The target is a Mov34/MPN/PAD-1 family protein from Myxococcales: MEVAEAAVVVDQDDQPTYWHLPKGRTAASIPDSRDLWMVLWSGRERLAGVAHTHPAGVTQPSSTDLVTFEACEDGLGRRLRWWIVTPTEVMLCTHDETDPRGYRCHPDPTPHAWVEPLRRHSWPPKDPPCATHD

The starting binder is a nanobody (VHH): EVQLVESGGGTVQPGGSLRLSCEVSGTIDYIYSMGWDRQAPGKQRELVATILGRRIKEYADSVKGRFAISRDKDKNTVYLEMNNLKPEDTAVYYCDVTVLNFETFTLTKSWGQGTQVTVSS

A model of the two together, with the target as the first chain:
């Protein structure tokens, strides 16, 4: 599997509840979020937020990320936590009306158990399965 | 289902200013983007400026520093302030809007009829 963006839905107990790995995702994008929206809506009472990866290492949300954050929060009627996970960094983005982009992002030092599994979905092991030396 | 009403075009001399407006109405769950395209005679339509969501603004290189896009928070109205106009800015300017439907989670883009901007002495 090639390097591609991946996402995970996180609940209020910091547990991963849904891994969003649709077909057609790339290192720069995750297509079609209808399935993701249905998960967010159905689970909204216990929803904490969503994490997604930036395989290229960009720690800031893209313009598309920001409009997605706004759209989801408007549709759910509540604010969420948005994590951006790079190979080496974890950023937490939250709504901030005073920020010119509407969201303020800071490093998140919390040792989330879902970070490494999420990274593995974006950066698969280098060795092919038939080359397992175990 | 979405209606767009454009205004503000006209004829000005080089160096002049114009302000375009576009009011969007209809049943709207979420406005994903609002913006302006233009098409000069014999040229392809090009993006001029867009605002994604409520505040993320992007501009074509040819208009940066001269044009400013904005939107009214309480009205679904988008504006284009055009300053230091040049003959090369002569075109039909089209308002565009992209809306997100929360029931189907699909994007739908719509355009206005266009308003003429002419920059000549």
């Amino acid at each position: 599997m090639e390097v591609a963006e991946a996402a995970v839905v996180v609940d209020q107990d910091d547990q991963p509840t849904y891994w969003h790995l649709p077909k057609g995702r790339t290192a720069a994008s995750i297509p079609d979020s209808r399935d993701l929206w249905m998960v967010l809506w159905s689970g909204r009472e216990r929803l904490a937020g969503v994490a997604h990866t930036h395989p290229a290492g960009v720690t800031q949300p893209s313009s598309t990320d920001l409009v997605t954050f706004e759209a989801c929060e408007d549709g759910l009627g509540r604010r969420l936590r948005w994590w951006i996970v790079t190979p080496t960094e974890v950023m937490l983005c939250t709504h901030d009306e005073t920020d010119p982009r509407g969201y303020r992002c800071h490093p998140d030092p919390t040792p989330h158990a879902w970070v490494e599994p999420l990274r593995r979905h974006s950066w698969p092991p280098k060795d092919p399965p038939c080359a397992t030396h175990d | 289902e979405v209606q767009l009403v454009e205004s503000g075009g006209g004829t000005v001399q080089p160096g002049g200013s114009l302000r375009l407006s576009c009011e969007v109405s209809g049943t709207i769950d979420y406005i994903y983007s609002m913006g302006w395209d233009r098409q000069a005679p014999g040229k392809q339509r090009e993006l001029v400026a867009t605002i994604l969501g409520r505040r993320i603004k992007e501009y074509a290189d040819s208009v940066k520093g001269r044009f400013a896009i904005s939107r009214d928070k309480d009205k679904n109205t988008v504006y284009l302030e055009m300053n230091n106009l040049k003959p090369e800015d002569t075109a039909v300017y089209y308002c565009d809007v992209t809306v997100l439907n929360f029931e189907t989670f699909t994007l739908t883009k719509s355009w206005g009829q266009g308003t003429q901007v002419t920059v000549s002495s």

The site centres on a helical stretch of the target from Ser63 to Gly75, flanked by a patch around Arg34 and Trp37 and a loop from Glu97 to Gly102. The binder's CDR1 lies against the helical stretch, CDR2 spans that stretch and the loop, and CDR3 gathers around the target's Trp37. Residues are numbered sequentially along each chain, not by an antibody scheme. Every structure and outcome here is a computational prediction, not a measurement.

Round 1 applies L52V+E58Y to CDR2 of the starting design, and the pair is predicted to weaken binding greatly. Originally, Leu52 grazes the target's Ser63 and Val67, while Glu58 hydrogen bonds to that serine. The variant cannot be placed reliably on the target. Losing the hydrogen bond may matter, but the two mutations cannot be judged separately.

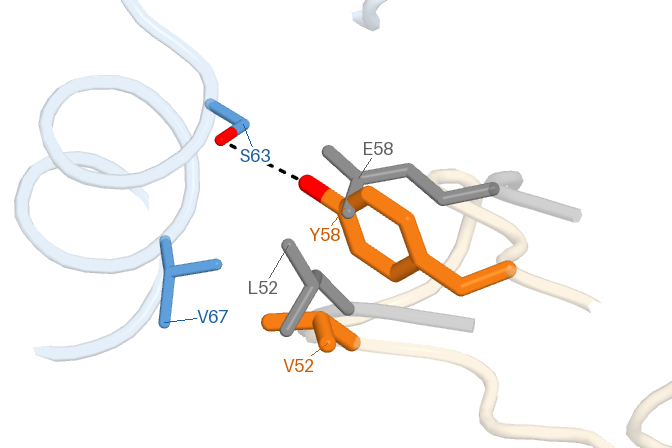
L52V+E58Y beside target Ser63 and Val67, with old side chains in gray, new ones in orange and target residues in blue. Throughout, dashed lines are the polar contacts of just the one model drawn; the discussion ignores those that don't recur across predictions.

Round 2 tries Y30F in CDR1, which ranks higher and becomes the current lead. Tyr30 rests against the target's Glu70, Ala71 and Asp74 and hydrogen bonds to Glu70. Phenylalanine gives up that bond but keeps the packing. The ring seems to be the useful part, and the hydroxyl may not repay the cost of shedding its water.

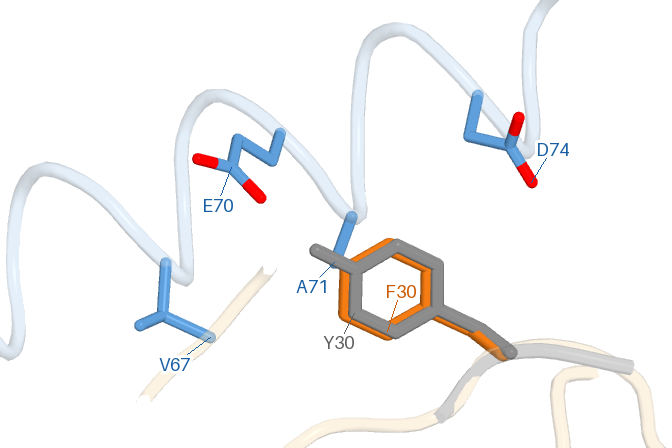
Y30F beside target Val67, Glu70, Ala71 and Asp74.

In round 3, F30S is predicted to diminish binding sharply. Serine touches the target's Ala71 and hydrogen bonds to its backbone, but no longer covers Glu70 or Asp74. Elsewhere the binder gains some packing, while its Arg55 loses hydrogen bonds to the target loop. A new polar contact is apparently a poor trade for a broad ring.

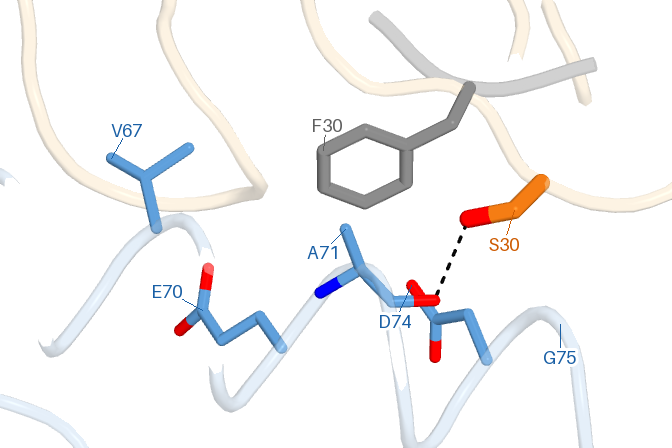
F30S beside target Val67, Glu70, Ala71, Asp74 and Gly75.

Round 4 makes F30L, and the design ranks far lower than the current lead. No dependable model of the complex emerges to compare with Phe30's packing along the helix. Since leucine is also hydrophobic, the result suggests that this position needs a flat aromatic shape as well.

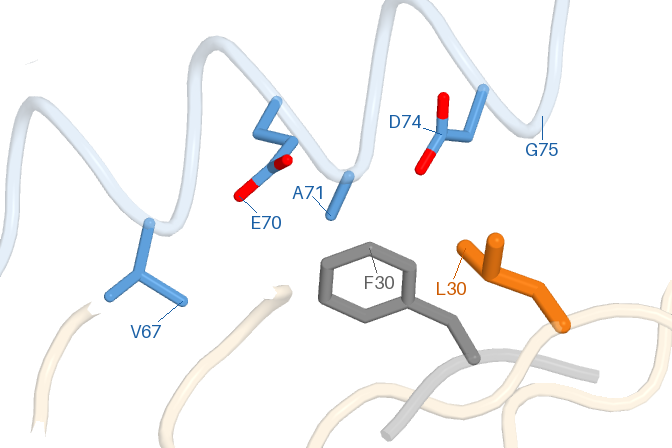
F30L with target Val67, Glu70, Ala71, Asp74 and Gly75.

Round 5 moves to CDR3 with F105W, which is predicted to strengthen binding and joins Y30F in the current lead. Phe105 lies against the target's Ser33, Arg34 and Trp37. Tryptophan keeps these neighbours and also reaches Ala71 and Cys72. Its larger ring system probably helps by bridging the Trp37 patch and the central helix.

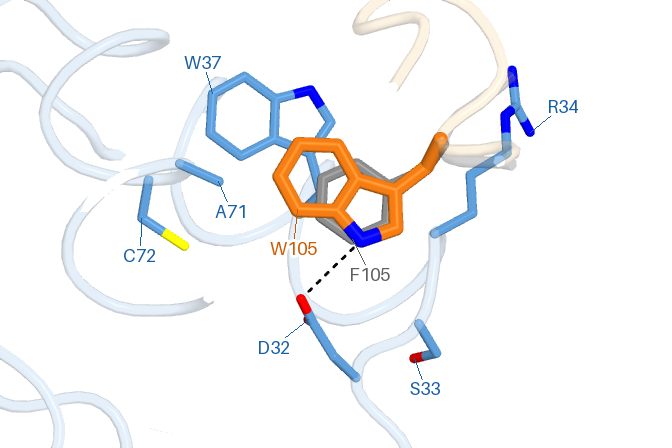
F105W among target Asp32, Ser33, Arg34, Trp37, Ala71 and Cys72.

G53A, in round 6, ranks lower. Gly53 in CDR2 only brushes the target's Val67 and Glu70. Alanine settles against Val67, but the binder's neighbouring Arg54 loses its backbone hydrogen bond and packing with target Glu70, along with its salt bridge to Asp74. Even a methyl group seems enough to displace this loop.

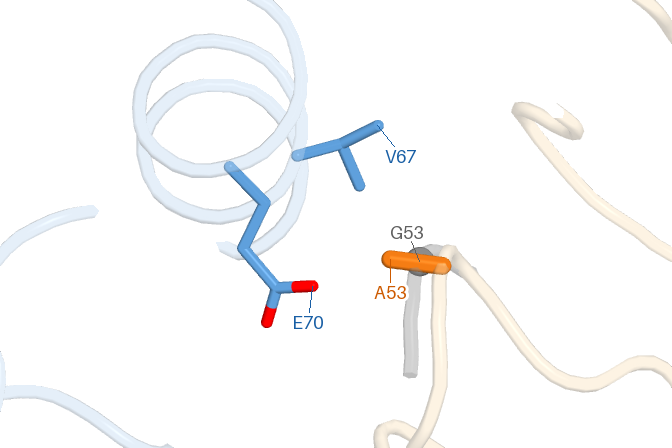
G53A beside target Val67 and Glu70.

Round 7 combines L100W+W105G in CDR3 and is predicted to weaken binding severely. Leu100 hardly reaches the target's Ala71, whereas Trp100 packs against Ala71 and Cys72. Gly105, however, retains only faint contact with target Ser33 and Arg34 and none with Trp37. A tryptophan at position 100 does not appear to replace the one at 105.

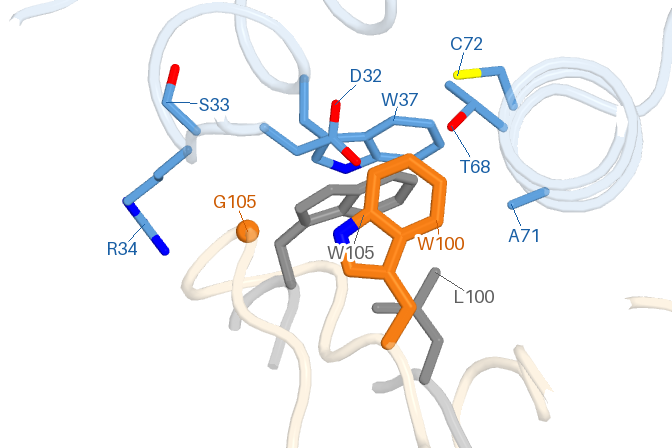
L100W+W105G among target Asp32, Ser33, Arg34, Trp37, Thr68, Ala71 and Cys72.

Round 8 tests W105G alone, and it too ranks far lower. Without the ring that stretches from the target's Ser33 to Cys72, the binder has no trustworthy predicted placement. This mutation is thus sufficient for a large loss, which leaves the effect of L100W itself unknown.

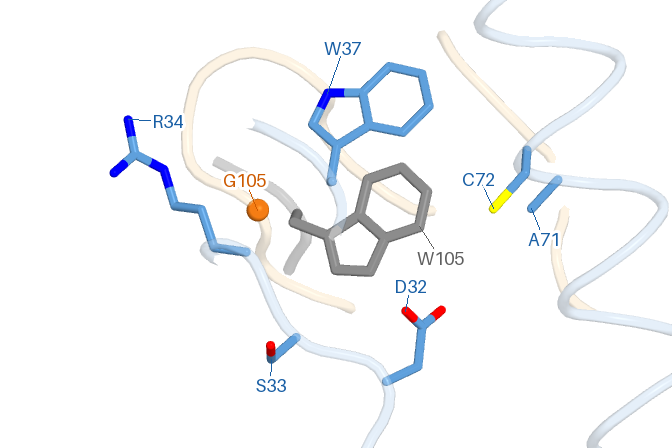
W105G, laid onto the earlier design's pose, with target Asp32, Ser33, Arg34, Trp37, Ala71 and Cys72.

In round 9, F102T is predicted to diminish binding greatly. In the current lead, the binder's Phe102 packs against target Asp74 and Gly75 and makes a backbone hydrogen bond to Trp37. Threonine preserves the bond but loses the packing, which points to the ring as the important feature.

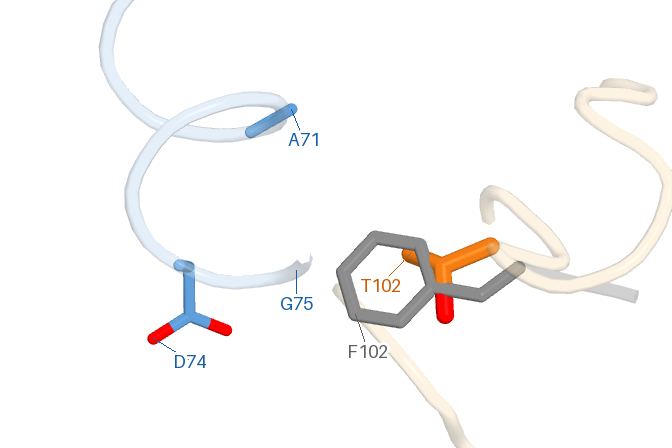
F102T beside target Ala71, Asp74 and Gly75.

Round 10 pairs E58Q+W105A, and the variant ranks far lower. Glu58 by now only skims the target's Ser63, and Gln58 finds no lasting partner. Ala105 keeps just target Arg34 from the tryptophan's broad footprint. Given round 8, the missing ring is the likelier cause, although E58Q may contribute.

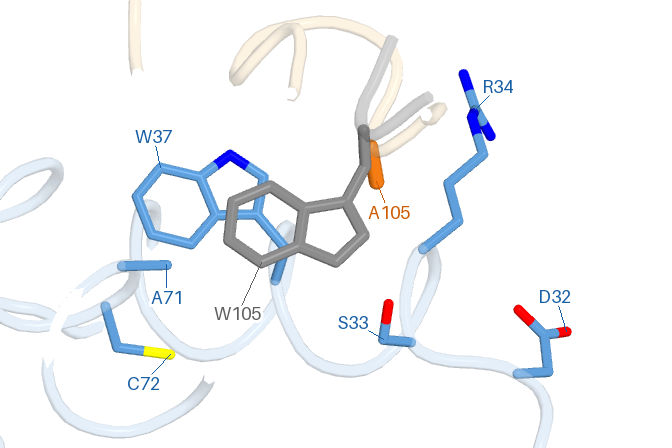
W105A among target Asp32, Ser33, Arg34, Trp37, Ala71 and Cys72.

Round 11 introduces Y32W+F102Y, which is predicted to boost binding, so both mutations enter the current lead. In CDR1, Trp32 keeps the tyrosine's contact with target Val67 and adds Thr68. In CDR3, Tyr102 packs against target Trp37, Ala71 and Gly75 and hydrogen bonds to the backbone of the latter two, replacing the phenylalanine's contact with Asp74 and its bond to Trp37. Wider coverage of the helix and a well-partnered hydroxyl are both plausible gains, but neither mutation is tested alone.

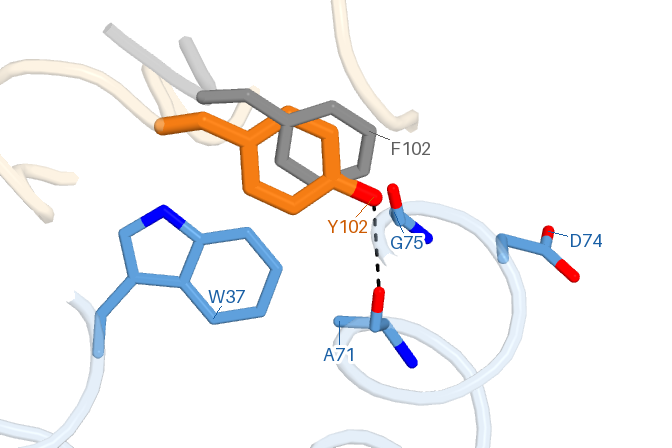
F102Y beside target Trp37, Ala71, Asp74 and Gly75.

With W105K in round 12, binding is predicted to weaken sharply. Lysine still lies along the target's Ser33, Arg34 and Trp37, but misses Asp32 and Cys72, which Trp105 touches in the current lead. The binder's Tyr102 also loses its packing against Trp37. A flexible, charged chain probably fills this space less well than a rigid ring.

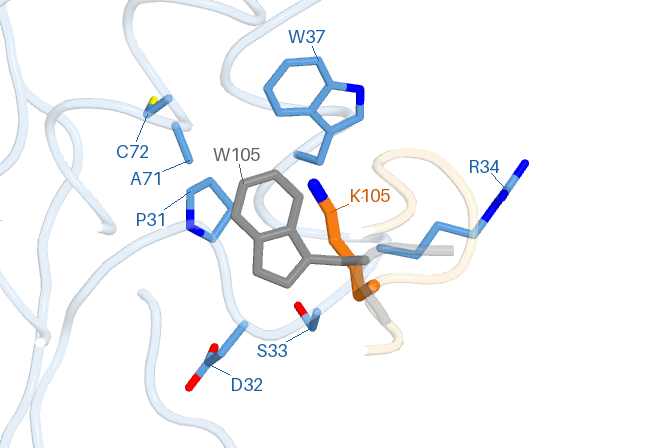
W105K among target Pro31, Asp32, Ser33, Arg34, Trp37, Ala71 and Cys72.

Round 13 makes I56L in CDR2, which ranks about the same and is not kept. Like isoleucine, leucine sits against the target's Ser63 and Leu66, and it also reaches Arg101. Either branched hydrophobic side chain seems adequate, and the extra contact brings no evident benefit.

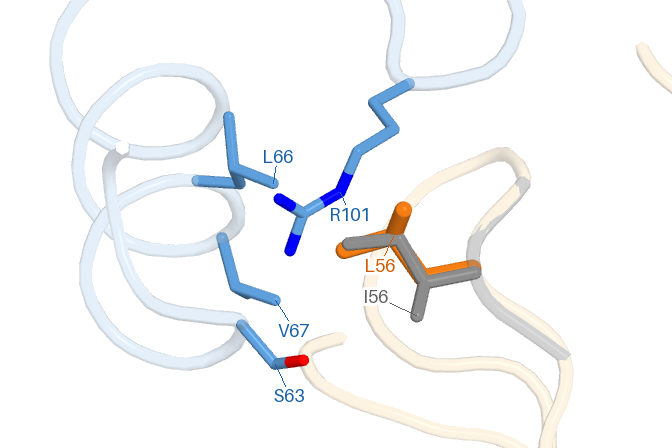
I56L beside target Ser63, Leu66, Val67 and Arg101.

In round 14, R54Q+R55K leaves predicted binding essentially unchanged, and the current lead stands. Gln54 holds on to target Glu70 and loses the salt bridge to Asp74, but it also removes a positive charge near the target's Arg79. Lys55 preserves the salt bridge to target Glu97 and the hydrogen bonds to the backbone of Glu97 and Asp99. The binder's Lys73 gains its own salt bridge to Glu97, so gains and losses may cancel.

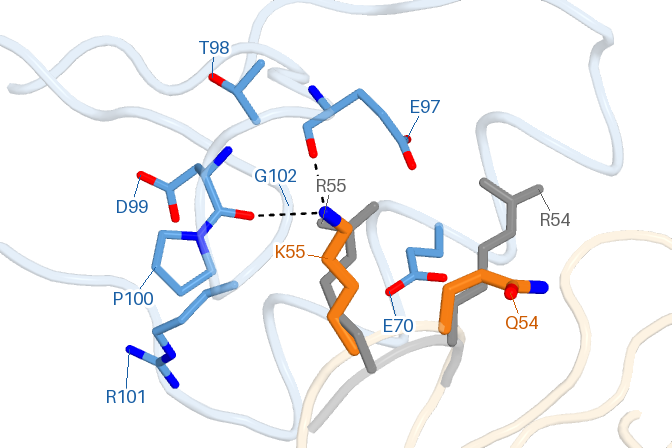
R54Q+R55K with target Glu70 and the loop from Glu97 to Gly102.

Round 15 tries L100Y, and the design ranks far lower. A glancing contact with target Ala71 gives way to an equally faint one with Asp32, which explains little. Elsewhere, the binder's Trp105 loses its packing against Cys72, and its Arg54 loses that against Glu70. The bulkier residue may disturb how the loops sit.

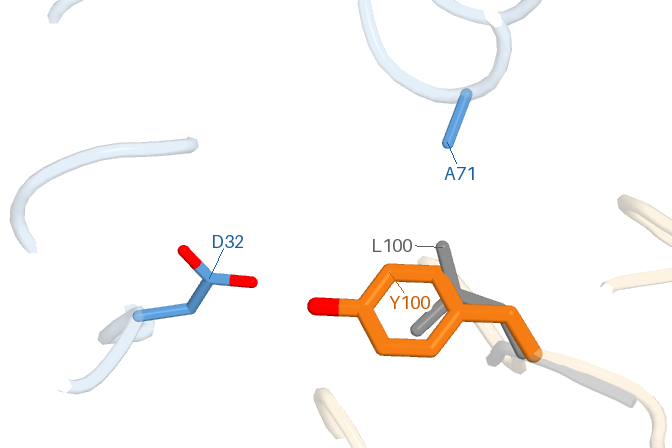
L100Y beside target Asp32 and Ala71.

T104W, in round 16, ranks about level with the current lead and is not carried forward. Thr104 in CDR3 scarcely meets the target's Arg34, while tryptophan rests against it. This position probably lies at the rim of the interface, where added bulk matters little.

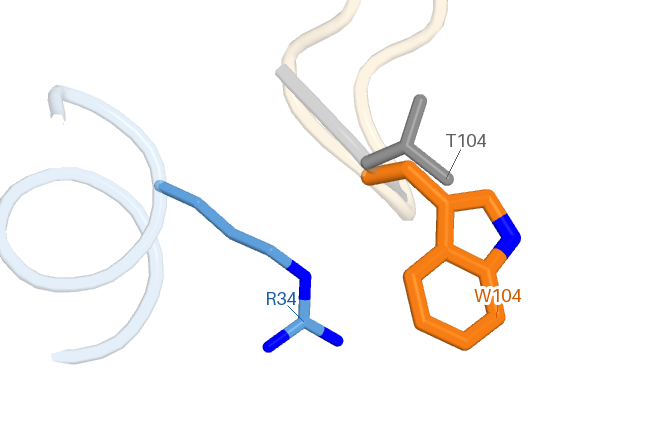
T104W beside target Arg34.

Round 17 makes G53P, which is predicted to diminish binding greatly. Proline presses against the target's Val67, which glycine only brushes, but the binder's Arg54 loses its backbone hydrogen bond to Glu70. Its Arg55 also loses the bonds to the backbone of target Glu97 and Asp99. As with alanine, the loop appears to need glycine's small size or backbone freedom.

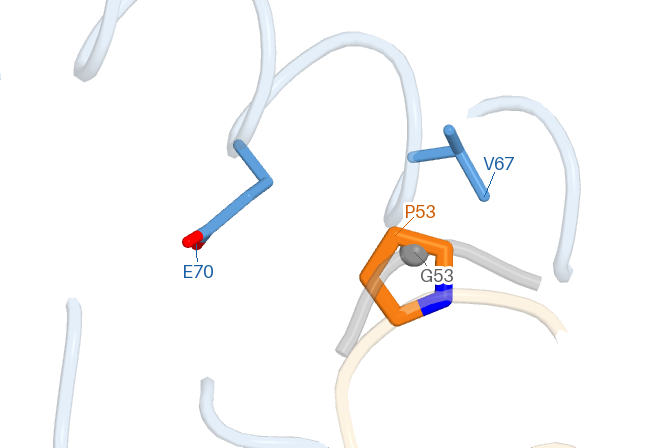
G53P beside target Val67 and Glu70.

The best design overall is the lead from round 11, carrying Y30F+Y32W+F102Y+F105W. It ranks far higher than the start, and its interface is predicted with confidence.

Its sequence is: EVQLVESGGGTVQPGGSLRLSCEVSGTIDFIWSMGWDRQAPGKQRELVATILGRRIKEYADSVKGRFAISRDKDKNTVYLEMNNLKPEDTAVYYCDVTVLNYETWTLTKSWGQGTQVTVSS

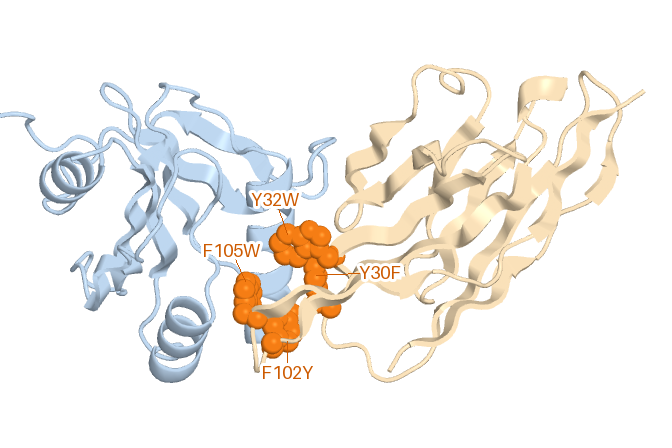
The whole final complex, with the target in pale blue, the binder in pale orange and the side chains that differ from the start as orange spheres.

For this target, the predictions favor a binder that lays aromatic rings along the helix from Val67 to Gly75 and against the Trp37 patch. On the binder, that means phenylalanine at 30, tryptophan at 105 and an aromatic residue at 102, with Tyr102 and Trp32 favored as a pair. CDR2 supplies much of the polar contact: Gly53 appears to let the backbone at 54 bond to target Glu70, and a positive side chain at 55 pairs with target Glu97. Binder position 56 accepts isoleucine or leucine, and 104 tolerates tryptophan without gain.

The predictions disfavor non-aromatic replacements at binder positions 30, 102 and 105, alanine or proline at 53, tyrosine at 100, and the L52V+E58Y pair. Added contact alone is a poor guide, since the favored designs refine or enlarge rings already on the target while preserving the hydrogen bonds made by binder positions 54 and 55.